The target was a DUF4258 domain-containing protein from Cytophagales.

Target sequence: MNCKKVTYRLHAVEQMFKRNITQPEVDAVINKGETITEYPNDKPYPSVLRLGFVHSRPIHIVVAQDETGECFIVTAYEPSVFIWEADFKTKKR

Starting nanobody, numbered sequentially along its chain: QVQLVESGGGLVQAGGSLRLSCAVSGRTSNILAVGWFRQAPGKEREFVATILWSGDRTLYADSVKGRFTISRDTAKNMVFLQMNSLKIEDTALYYCAVYRYDSYDDKYPDLGVDYWGQGTQVTVSS

Modelled complex:
């Protein structure tokens, strides 16, 4: 995913702090991760869910991108096995 | 934008039952899960139960297992909490909560909540 600039929304910063997710980890998921879901109707800009692994830790980020290529971190979290299969990209039934 | 309206709270004797309802409206197409949280006076808000919007998977706090049942009616965009065998410690303000993303977290279940209701009071008397 090619971001001209990455901006963090305030709630995403709080989530990262409480979950001990760092900016380098988010950058790794943006650059080397995989898009597993699209949210084309998200406002104000469409967003995607990206999965990456950093030191074997699965990380999901929701990132929006505007028409100029600027990216906005909406949320960042470690995916729960309550929701996700062991690949962390397939939802449990 | 999603709107949540809780109802069904009230005063009940210990051992009794109540059924809470949460009406979910607005942009519901990307809702992952709906849950219930509660907050007693002087305590932090705590997780009660959650149900996947697109399926039947449920999760309960240990303190309510076997007594509370979460369910949903997808045709009406409603979620319910059936509370049986109520105890004085169940007295709290009960909040409906929506997860728009798959962001539920076992350690911080409230952190991924995107929308909160205003709450409905449940008071259990002896």
């Amino acid at each position: 995913m090619n971001c001209k600039k990455v901006t963090y929304r305030l709630h995403a910063v709080e989530q990262m702090f409480k979950r001990n997710i760092t900016q380098p980890e988010v950058d790794a998921v943006i650059n080397k991760g995989e898009t597993i879901t699209e949210y084309p109707n998200d406002k104000p800009y469409p967003s995607v869910l990206r999965l990456g692994f950093v030191h074997s830790r699965p990380i999901h980020i929701v990132v929006a991108q505007d028409e100029t290529g600027e990216c906005f971190i909406v949320t960042a979290y470690e995916p729960s096995v309550f929701i996700w299969e062991a690949d962390f990209k397939t939802k449990k039934r | 934008q999603v709107q949540l309206v809780e109802s069904g709270g009230g005063l009940v004797q210990a051992g009794g039952s109540l059924r809470l309802s949460c009406a979910v409206s607005g942009r519901t197409s990307n809702i992952l899960a709906v849950g219930w949280f509660r907050q007693a006076p002087g305590k932090e808000r705590e997780f009660v139960a959650t149900i996947l919007w697109s399926g039947d998977r449920t999760l309960y706090a240990d303190s309510v297992k076997g007594r509370f049942t979460i369910s949903r009616d997808t045709a009406k965009n409603m979620v319910f909490l059936q509370m049986n065998s109520l105890k004085i410690e169940d007295t709290a303000l009960y909040y409906c909560a929506v997860y728009r993303y798959d962001s539920y977290d076992d350690k911080y279940p409230d952190l991924g909540v995107d929308y909160w209701g205003q709450g409905t009071q449940v008071t259990v008397s002896s």

All structures and effects on binding described here were computed, not measured.

## Round 1: Asp105

The first edit put glutamate in place of Asp105, a residue in the binder's CDR3 loop that formed a salt bridge with target Arg19. It was computed to be strongly unfavorable, and the starting design remained the baseline. The variant could not be placed on the target with confidence. Glutamate keeps the charge but adds a methylene group, so the salt bridge may have depended on the shorter reach.

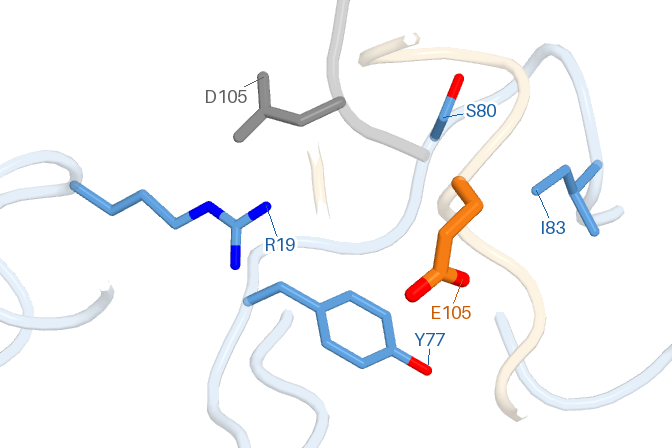
Glutamate (orange) in place of binder Asp105 (gray), with target Arg19, Tyr77, Ser80 and Ile83 (blue). The close-ups each come from a single predicted structure, whose polar contacts are dashed; the text goes by what most predictions agree on, which may be fewer bonds.

## Round 2: Asp102

Next came asparagine in place of Asp102 in CDR3. The aspartate lay against target Ile83 and Trp84, and its backbone hydrogen-bonded to Tyr77. The edit was predicted to strengthen binding and joined the baseline.

Asn102 hydrogen-bonded to target Arg19 and rested against Tyr77. Elsewhere, binder Leu52 gained contact with target Ile83 and Lys92, and binder Tyr101 with target Asp42, while binder Arg57 and Ser103 lost hydrogen bonds. A neutral group of similar size probably suited these partly nonpolar surroundings better, since burying a charge is costly.

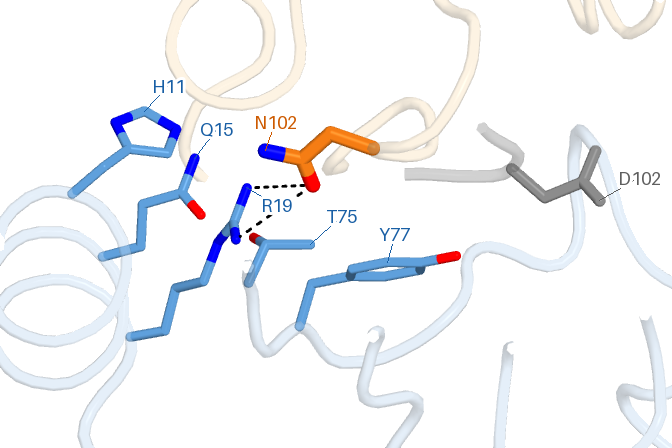
Asparagine in place of binder Asp102, with target Arg19, Thr75 and Tyr77.

## Round 3: Leu32

In CDR1, arginine went in place of Leu32, which touched target Ile83, Trp84 and Lys91. Binding was predicted to weaken sharply, and the edit was dropped. No reliable arrangement of the complex emerged. A positive charge was probably a poor match for hydrophobic residues flanked by a lysine.

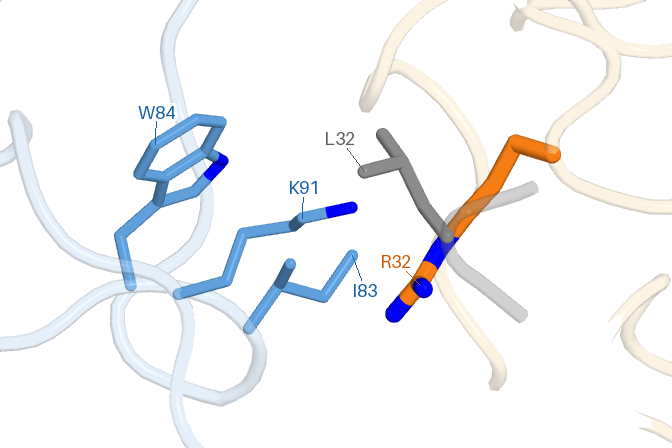
Arginine in place of binder Leu32, with target Ile83, Trp84 and Lys91.

## Round 4: Asp106

Glutamate was tried in place of Asp106, a CDR3 residue with no consistent target contact. This edit was computed to be highly unfavorable, so the baseline stood. The binder's position became uncertain, which direct contacts did not explain. The aspartate may have helped hold the loop in shape.

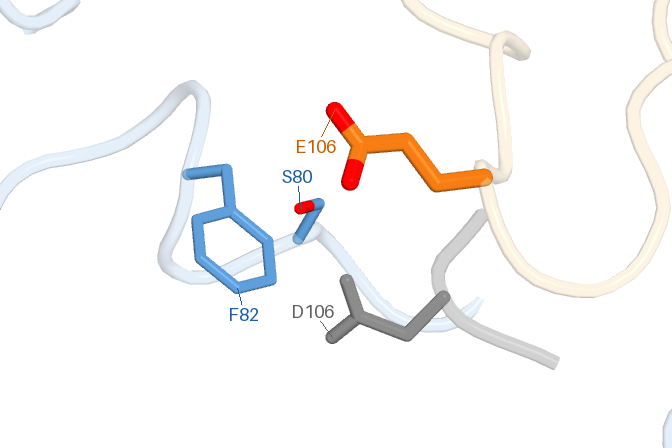
Glutamate in place of binder Asp106, with target Ser80 and Phe82.

## Round 5: Ala33

This round put aspartate in place of Ala33 in CDR1, where the alanine made no lasting contact with the target. The edit was predicted to weaken binding greatly and was set aside. There was no dependable model of the complex, and no lost alanine contact to blame. A larger, charged side chain might have disturbed the nanobody's own packing.

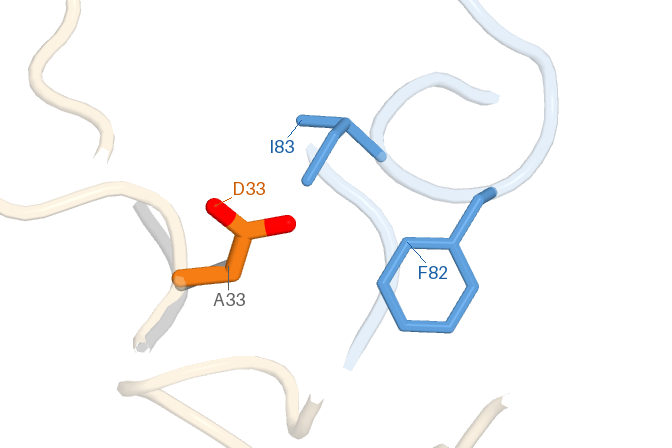
Aspartate in place of binder Ala33, with target Phe82 and Ile83.

## Round 6: Leu52

Histidine went in place of Leu52, a CDR2 residue nestled against target Phe82, Ile83, Lys92 and Arg93. The result was computed to be very unfavorable, and the baseline was unchanged. The variant found no convincing position on the target. Histidine's flat, polar ring was probably a poor substitute for an aliphatic side chain against Phe82 and Ile83.

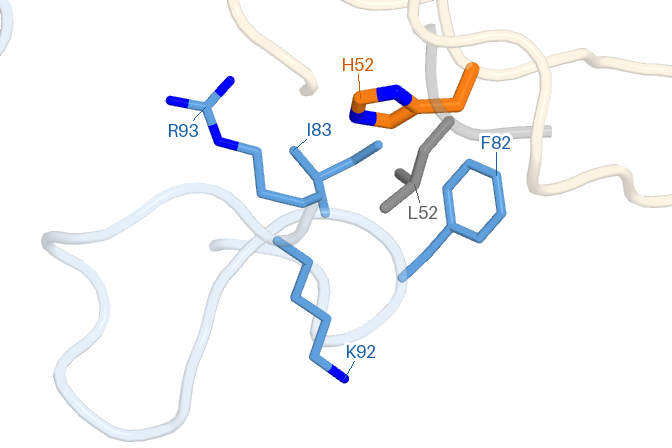
Histidine in place of binder Leu52, with target Phe82, Ile83, Lys92 and Arg93.

## Round 7: Leu111

The edit was phenylalanine in place of Leu111 in CDR3. The leucine lay along Gln15, Lys18 and Arg19 of a target helix, with its backbone hydrogen-bonded to Gln15. Binding was predicted to weaken, so leucine stayed.

Phe111 kept the hydrogen bond and the Lys18 contact, but leaned on target Glu14 instead of Gln15 and Arg19. Binder Arg27 also gained a hydrogen bond to the backbone of target Asn41. Long polar side chains offer their carbon stems for packing, and leucine seemed to fit those stems better than the ring did.

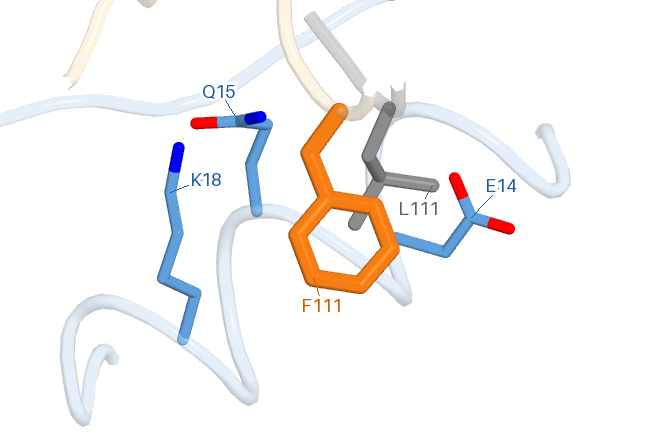
Phenylalanine in place of binder Leu111, with target Glu14, Gln15 and Lys18.

## Round 8: Tyr104

Glycine was put in place of Tyr104, a CDR3 residue that only grazed target Ser80, Phe82 and Ile83. Computed to be strongly unfavorable, the edit was discarded. It left no trustworthy pose, a larger effect than such light contacts could explain. The tyrosine may have supported the loop's conformation, whereas glycine removes the ring and frees the backbone.

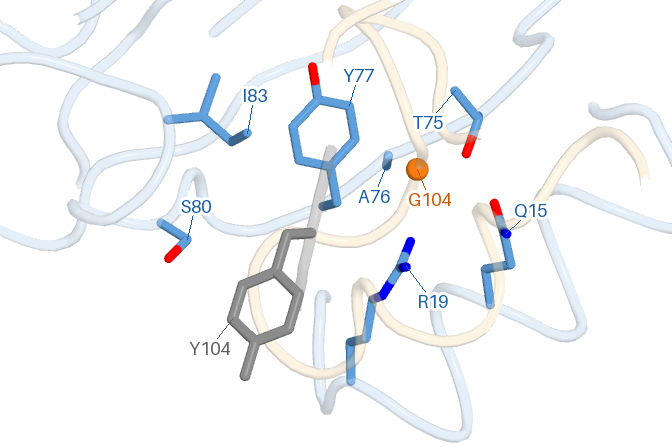
Glycine in place of binder Tyr104, with target Arg19, Tyr77, Ser80 and Ile83.

## Round 9: Leu111

Alanine went in place of Leu111, the CDR3 residue lying across target Gln15, Lys18 and Arg19. This was predicted to weaken binding severely and was not kept. The complex could no longer be modelled confidently. A methyl group was probably too small to cover the helix surface. Together with the milder loss for phenylalanine, this suggested that both the size and the shape of leucine mattered.

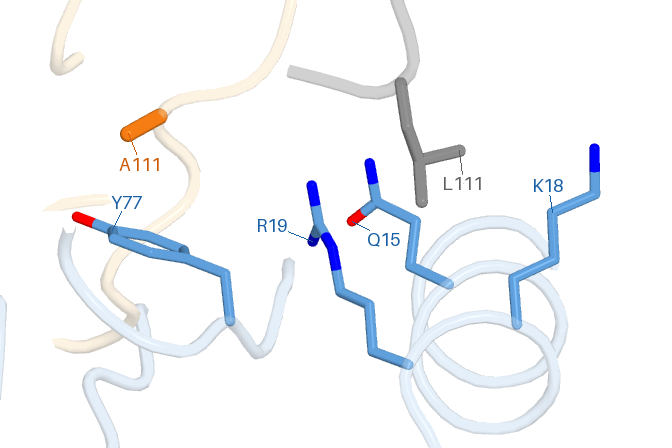
Alanine in place of binder Leu111, with target Gln15, Lys18, Arg19 and Tyr77.

## Round 10: Tyr104

Arginine was tried in place of Tyr104 in CDR3, whose contacts with target Ser80, Phe82 and Ile83 were faint. The edit was computed to be highly unfavorable, and tyrosine remained. The binding geometry was left unresolved. With both glycine and a long, charged residue faring badly, the aromatic ring itself may have mattered, though the contacts did not show why.

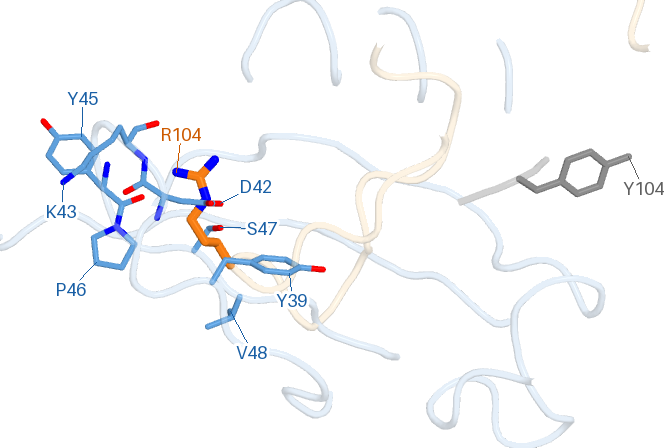
Arginine in place of binder Tyr104, with target Tyr39, Asp42, Lys43 and Tyr45.

## Round 11: Gly55

In CDR2, arginine went in place of Gly55, which just brushed target Arg93. Binding was predicted to become much weaker, so the baseline held. No credible pose was found. The new charge may have been repelled by target Lys91, Lys92 and Arg93, or the loop may have needed backbone angles that glycine adopts most easily.

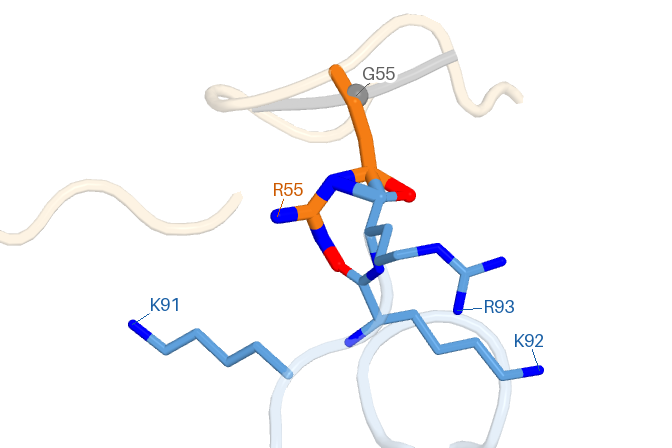
Arginine in place of binder Gly55, with target Lys91, Lys92 and Arg93.

## Round 12: Leu32

This edit put lysine in place of Leu32, the CDR1 residue resting on target Ile83, Trp84 and Lys91. It was computed to be very unfavorable and was rejected. As with arginine, the binder had no well-defined placement. The two results suggested that a long carbon stem could not stand in for leucine here when it ended in a positive charge.

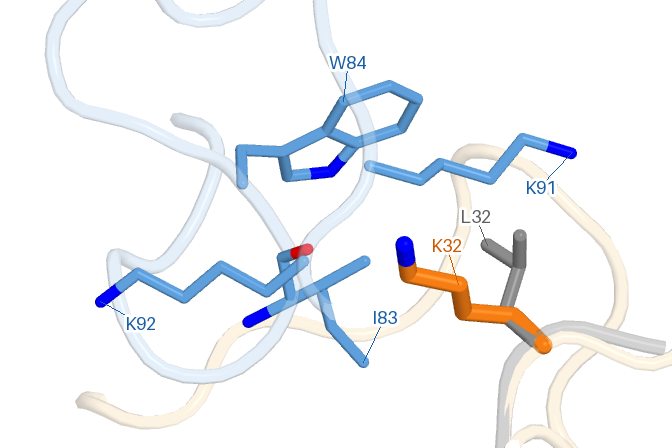
Lysine in place of binder Leu32, with target Ile83, Trp84, Lys91 and Lys92.

## Round 13: Asn102

Glutamine went in place of Asn102 in CDR3, which hydrogen-bonded to target Arg19 and touched Tyr77. The edit was predicted to weaken binding greatly, and asparagine was retained. The model was too uncertain to assign new contacts. Glutamine carries the same amide on a longer arm, so the site appeared to need a short side chain as well as a neutral one.

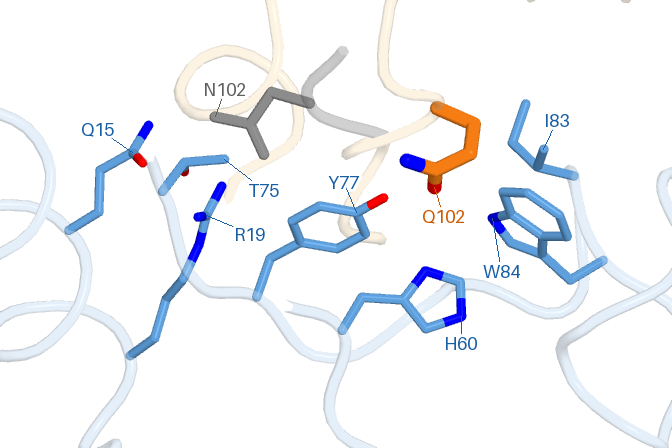
Glutamine in place of binder Asn102, with target Arg19, Thr75, Tyr77 and Trp84.

## Round 14: Tyr101

Serine was put in place of Tyr101 in CDR3. The tyrosine pressed against target Tyr39 and Asp42, and hydrogen-bonded to Asp42 and, through its backbone, to Tyr77. The outcome was computed to be strongly unfavorable, leaving the baseline as it was. No reliable complex resulted. Serine also has a hydroxyl, but it probably could neither reach Asp42 nor fill the space left by the ring.

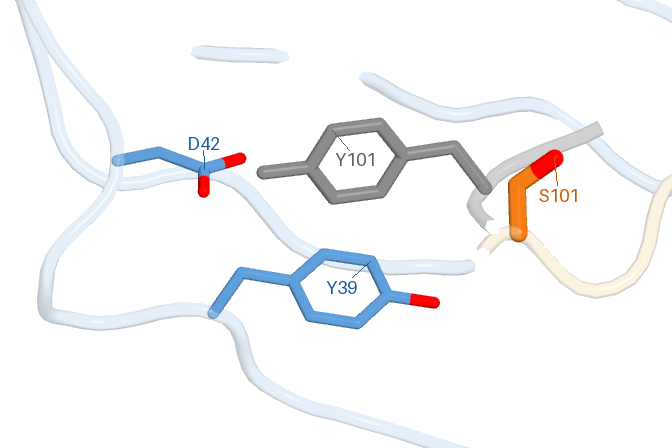
Serine in place of binder Tyr101, with target Tyr39 and Asp42.

## Round 15: Arg57

Phenylalanine went in place of Arg57, a CDR2 residue that lay against target Lys92, bringing like charges close together. Binding was predicted to weaken sharply, and arginine stayed. The variant lacked a dependable pose, and the contacts did not explain why removing an apparent repulsion cost so much. A flexible, polar side chain may have suited this spot better than a rigid ring.

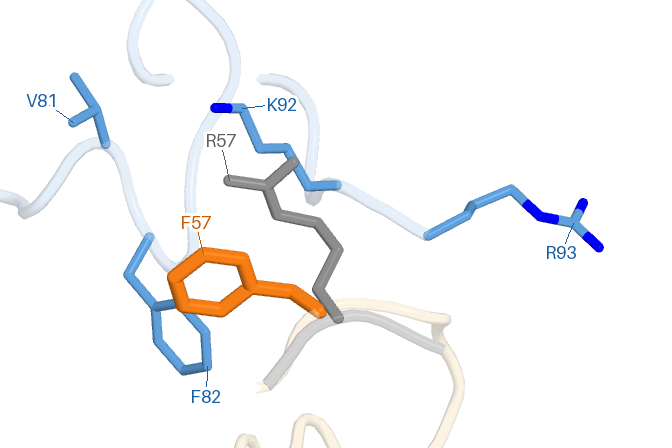
Phenylalanine in place of binder Arg57, with target Val81, Phe82, Lys92 and Arg93.

## Round 16: Leu52

Isoleucine was tried in place of Leu52 in CDR2, which contacted target Phe82, Ile83, Lys92 and Arg93. This edit was computed to be strongly favorable and was carried into the baseline alongside Asn102.

Ile52 still met Phe82, Ile83 and Lys92 but no longer Arg93, and binder Leu111 lost its backbone hydrogen bond to target Gln15. The contacts alone therefore did not explain the gain. Isoleucine stays hydrophobic while branching closer to the backbone, which may have improved the fit or steadied CDR2.

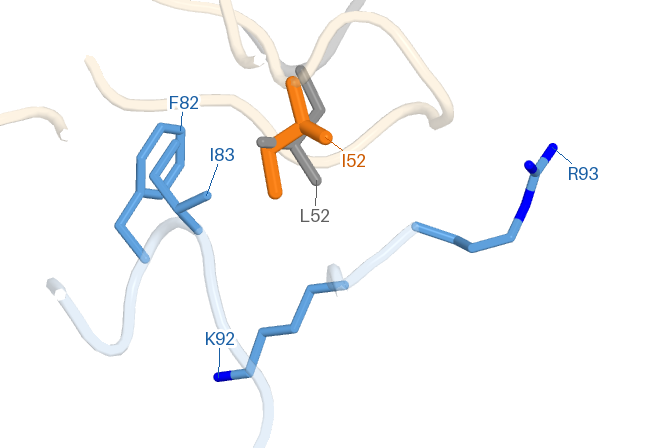
Isoleucine in place of binder Leu52, with target Phe82, Ile83, Lys92 and Arg93.

## Round 17: Ser54

The edit was tryptophan in place of Ser54 in CDR2. The serine hydrogen-bonded to the backbone of target Lys92, and its own backbone bonded to Arg93. Tryptophan was predicted to weaken binding and was not adopted. It preserved the bond to Arg93 but lost the one to Lys92, suggesting that serine's small hydroxyl was worth more here than added bulk.

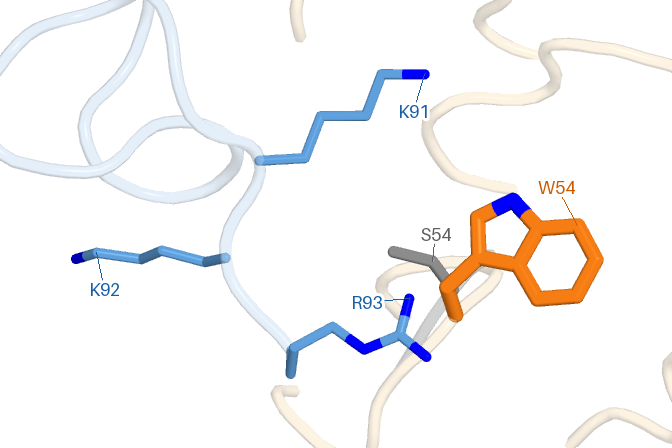
Tryptophan in place of binder Ser54, with target Lys91, Lys92 and Arg93.

## Round 18: Arg27

In CDR1, phenylalanine went in place of Arg27, which lightly touched target Asn41 and Lys43. The edit was computed to be highly unfavorable and was dropped. Phe27 made no persistent contact with the target. A hydrophobic ring may have been ill suited to this polar loop, but the faint contacts lost did not account for the size of the effect.

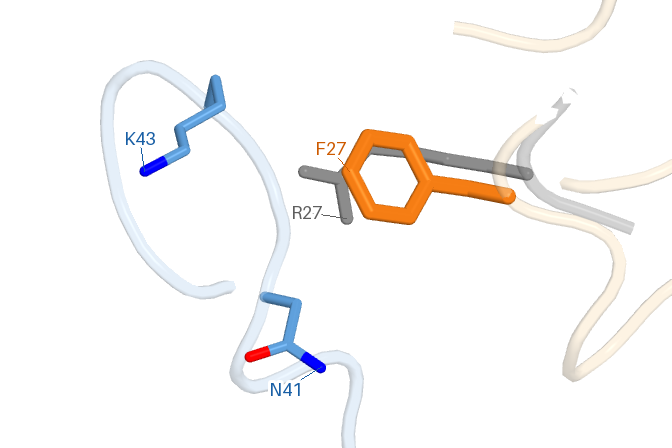
Phenylalanine in place of binder Arg27, with target Asn41 and Lys43.

## The final design and what the target wants

The best design carried isoleucine in place of Leu52 and asparagine in place of Asp102. It was predicted to bind much more strongly than the starting nanobody, although its interface was modelled with only moderate confidence.

Final sequence: QVQLVESGGGLVQAGGSLRLSCAVSGRTSNILAVGWFRQAPGKEREFVATIIWSGDRTLYADSVKGRFTISRDTAKNMVFLQMNSLKIEDTALYYCAVYRYNSYDDKYPDLGVDYWGQGTQVTVSS

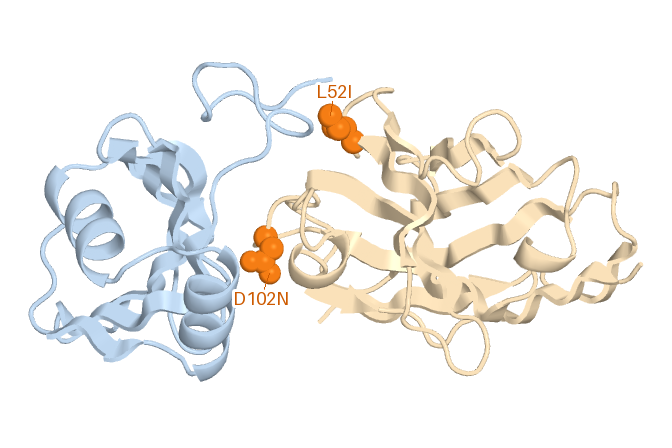
The final complex, with the target in pale blue, the binder in pale orange, and binder Ile52 and Asn102 as orange spheres.

The predictions favored compact, nonpolar side chains against the target's Phe82, Ile83 and Trp84. Binder Leu32 and Ile52 covered this patch, joined by Thr50, Leu59, Ser103 and Tyr104. Isoleucine was the best residue tried at position 52, and tyrosine at 104. Beside the patch, the target's basic tail was best met by a small hydroxyl at binder position 54, glycine at 55 and arginine at 57.

In CDR3, the predictions favored side chains of precise reach: tyrosine at 101 against target Tyr39 and Asp42, a short neutral amide at 102 bonding to Arg19 and Thr75, a short acid at 105 pairing with Arg19, and leucine at 111 across the helix. Binder Arg100 added a salt bridge to target Asp42, though no edit tested it.

The predictions argued against positive charge at binder position 32, a polar ring at 52, longer side chains at 102 and 105, smaller ones at 101 and 111, and aromatic replacements at 27, 54, 57 and 111. They also favored keeping Ala33 and Asp106, a reminder that a residue without steady target contact was not necessarily free to change.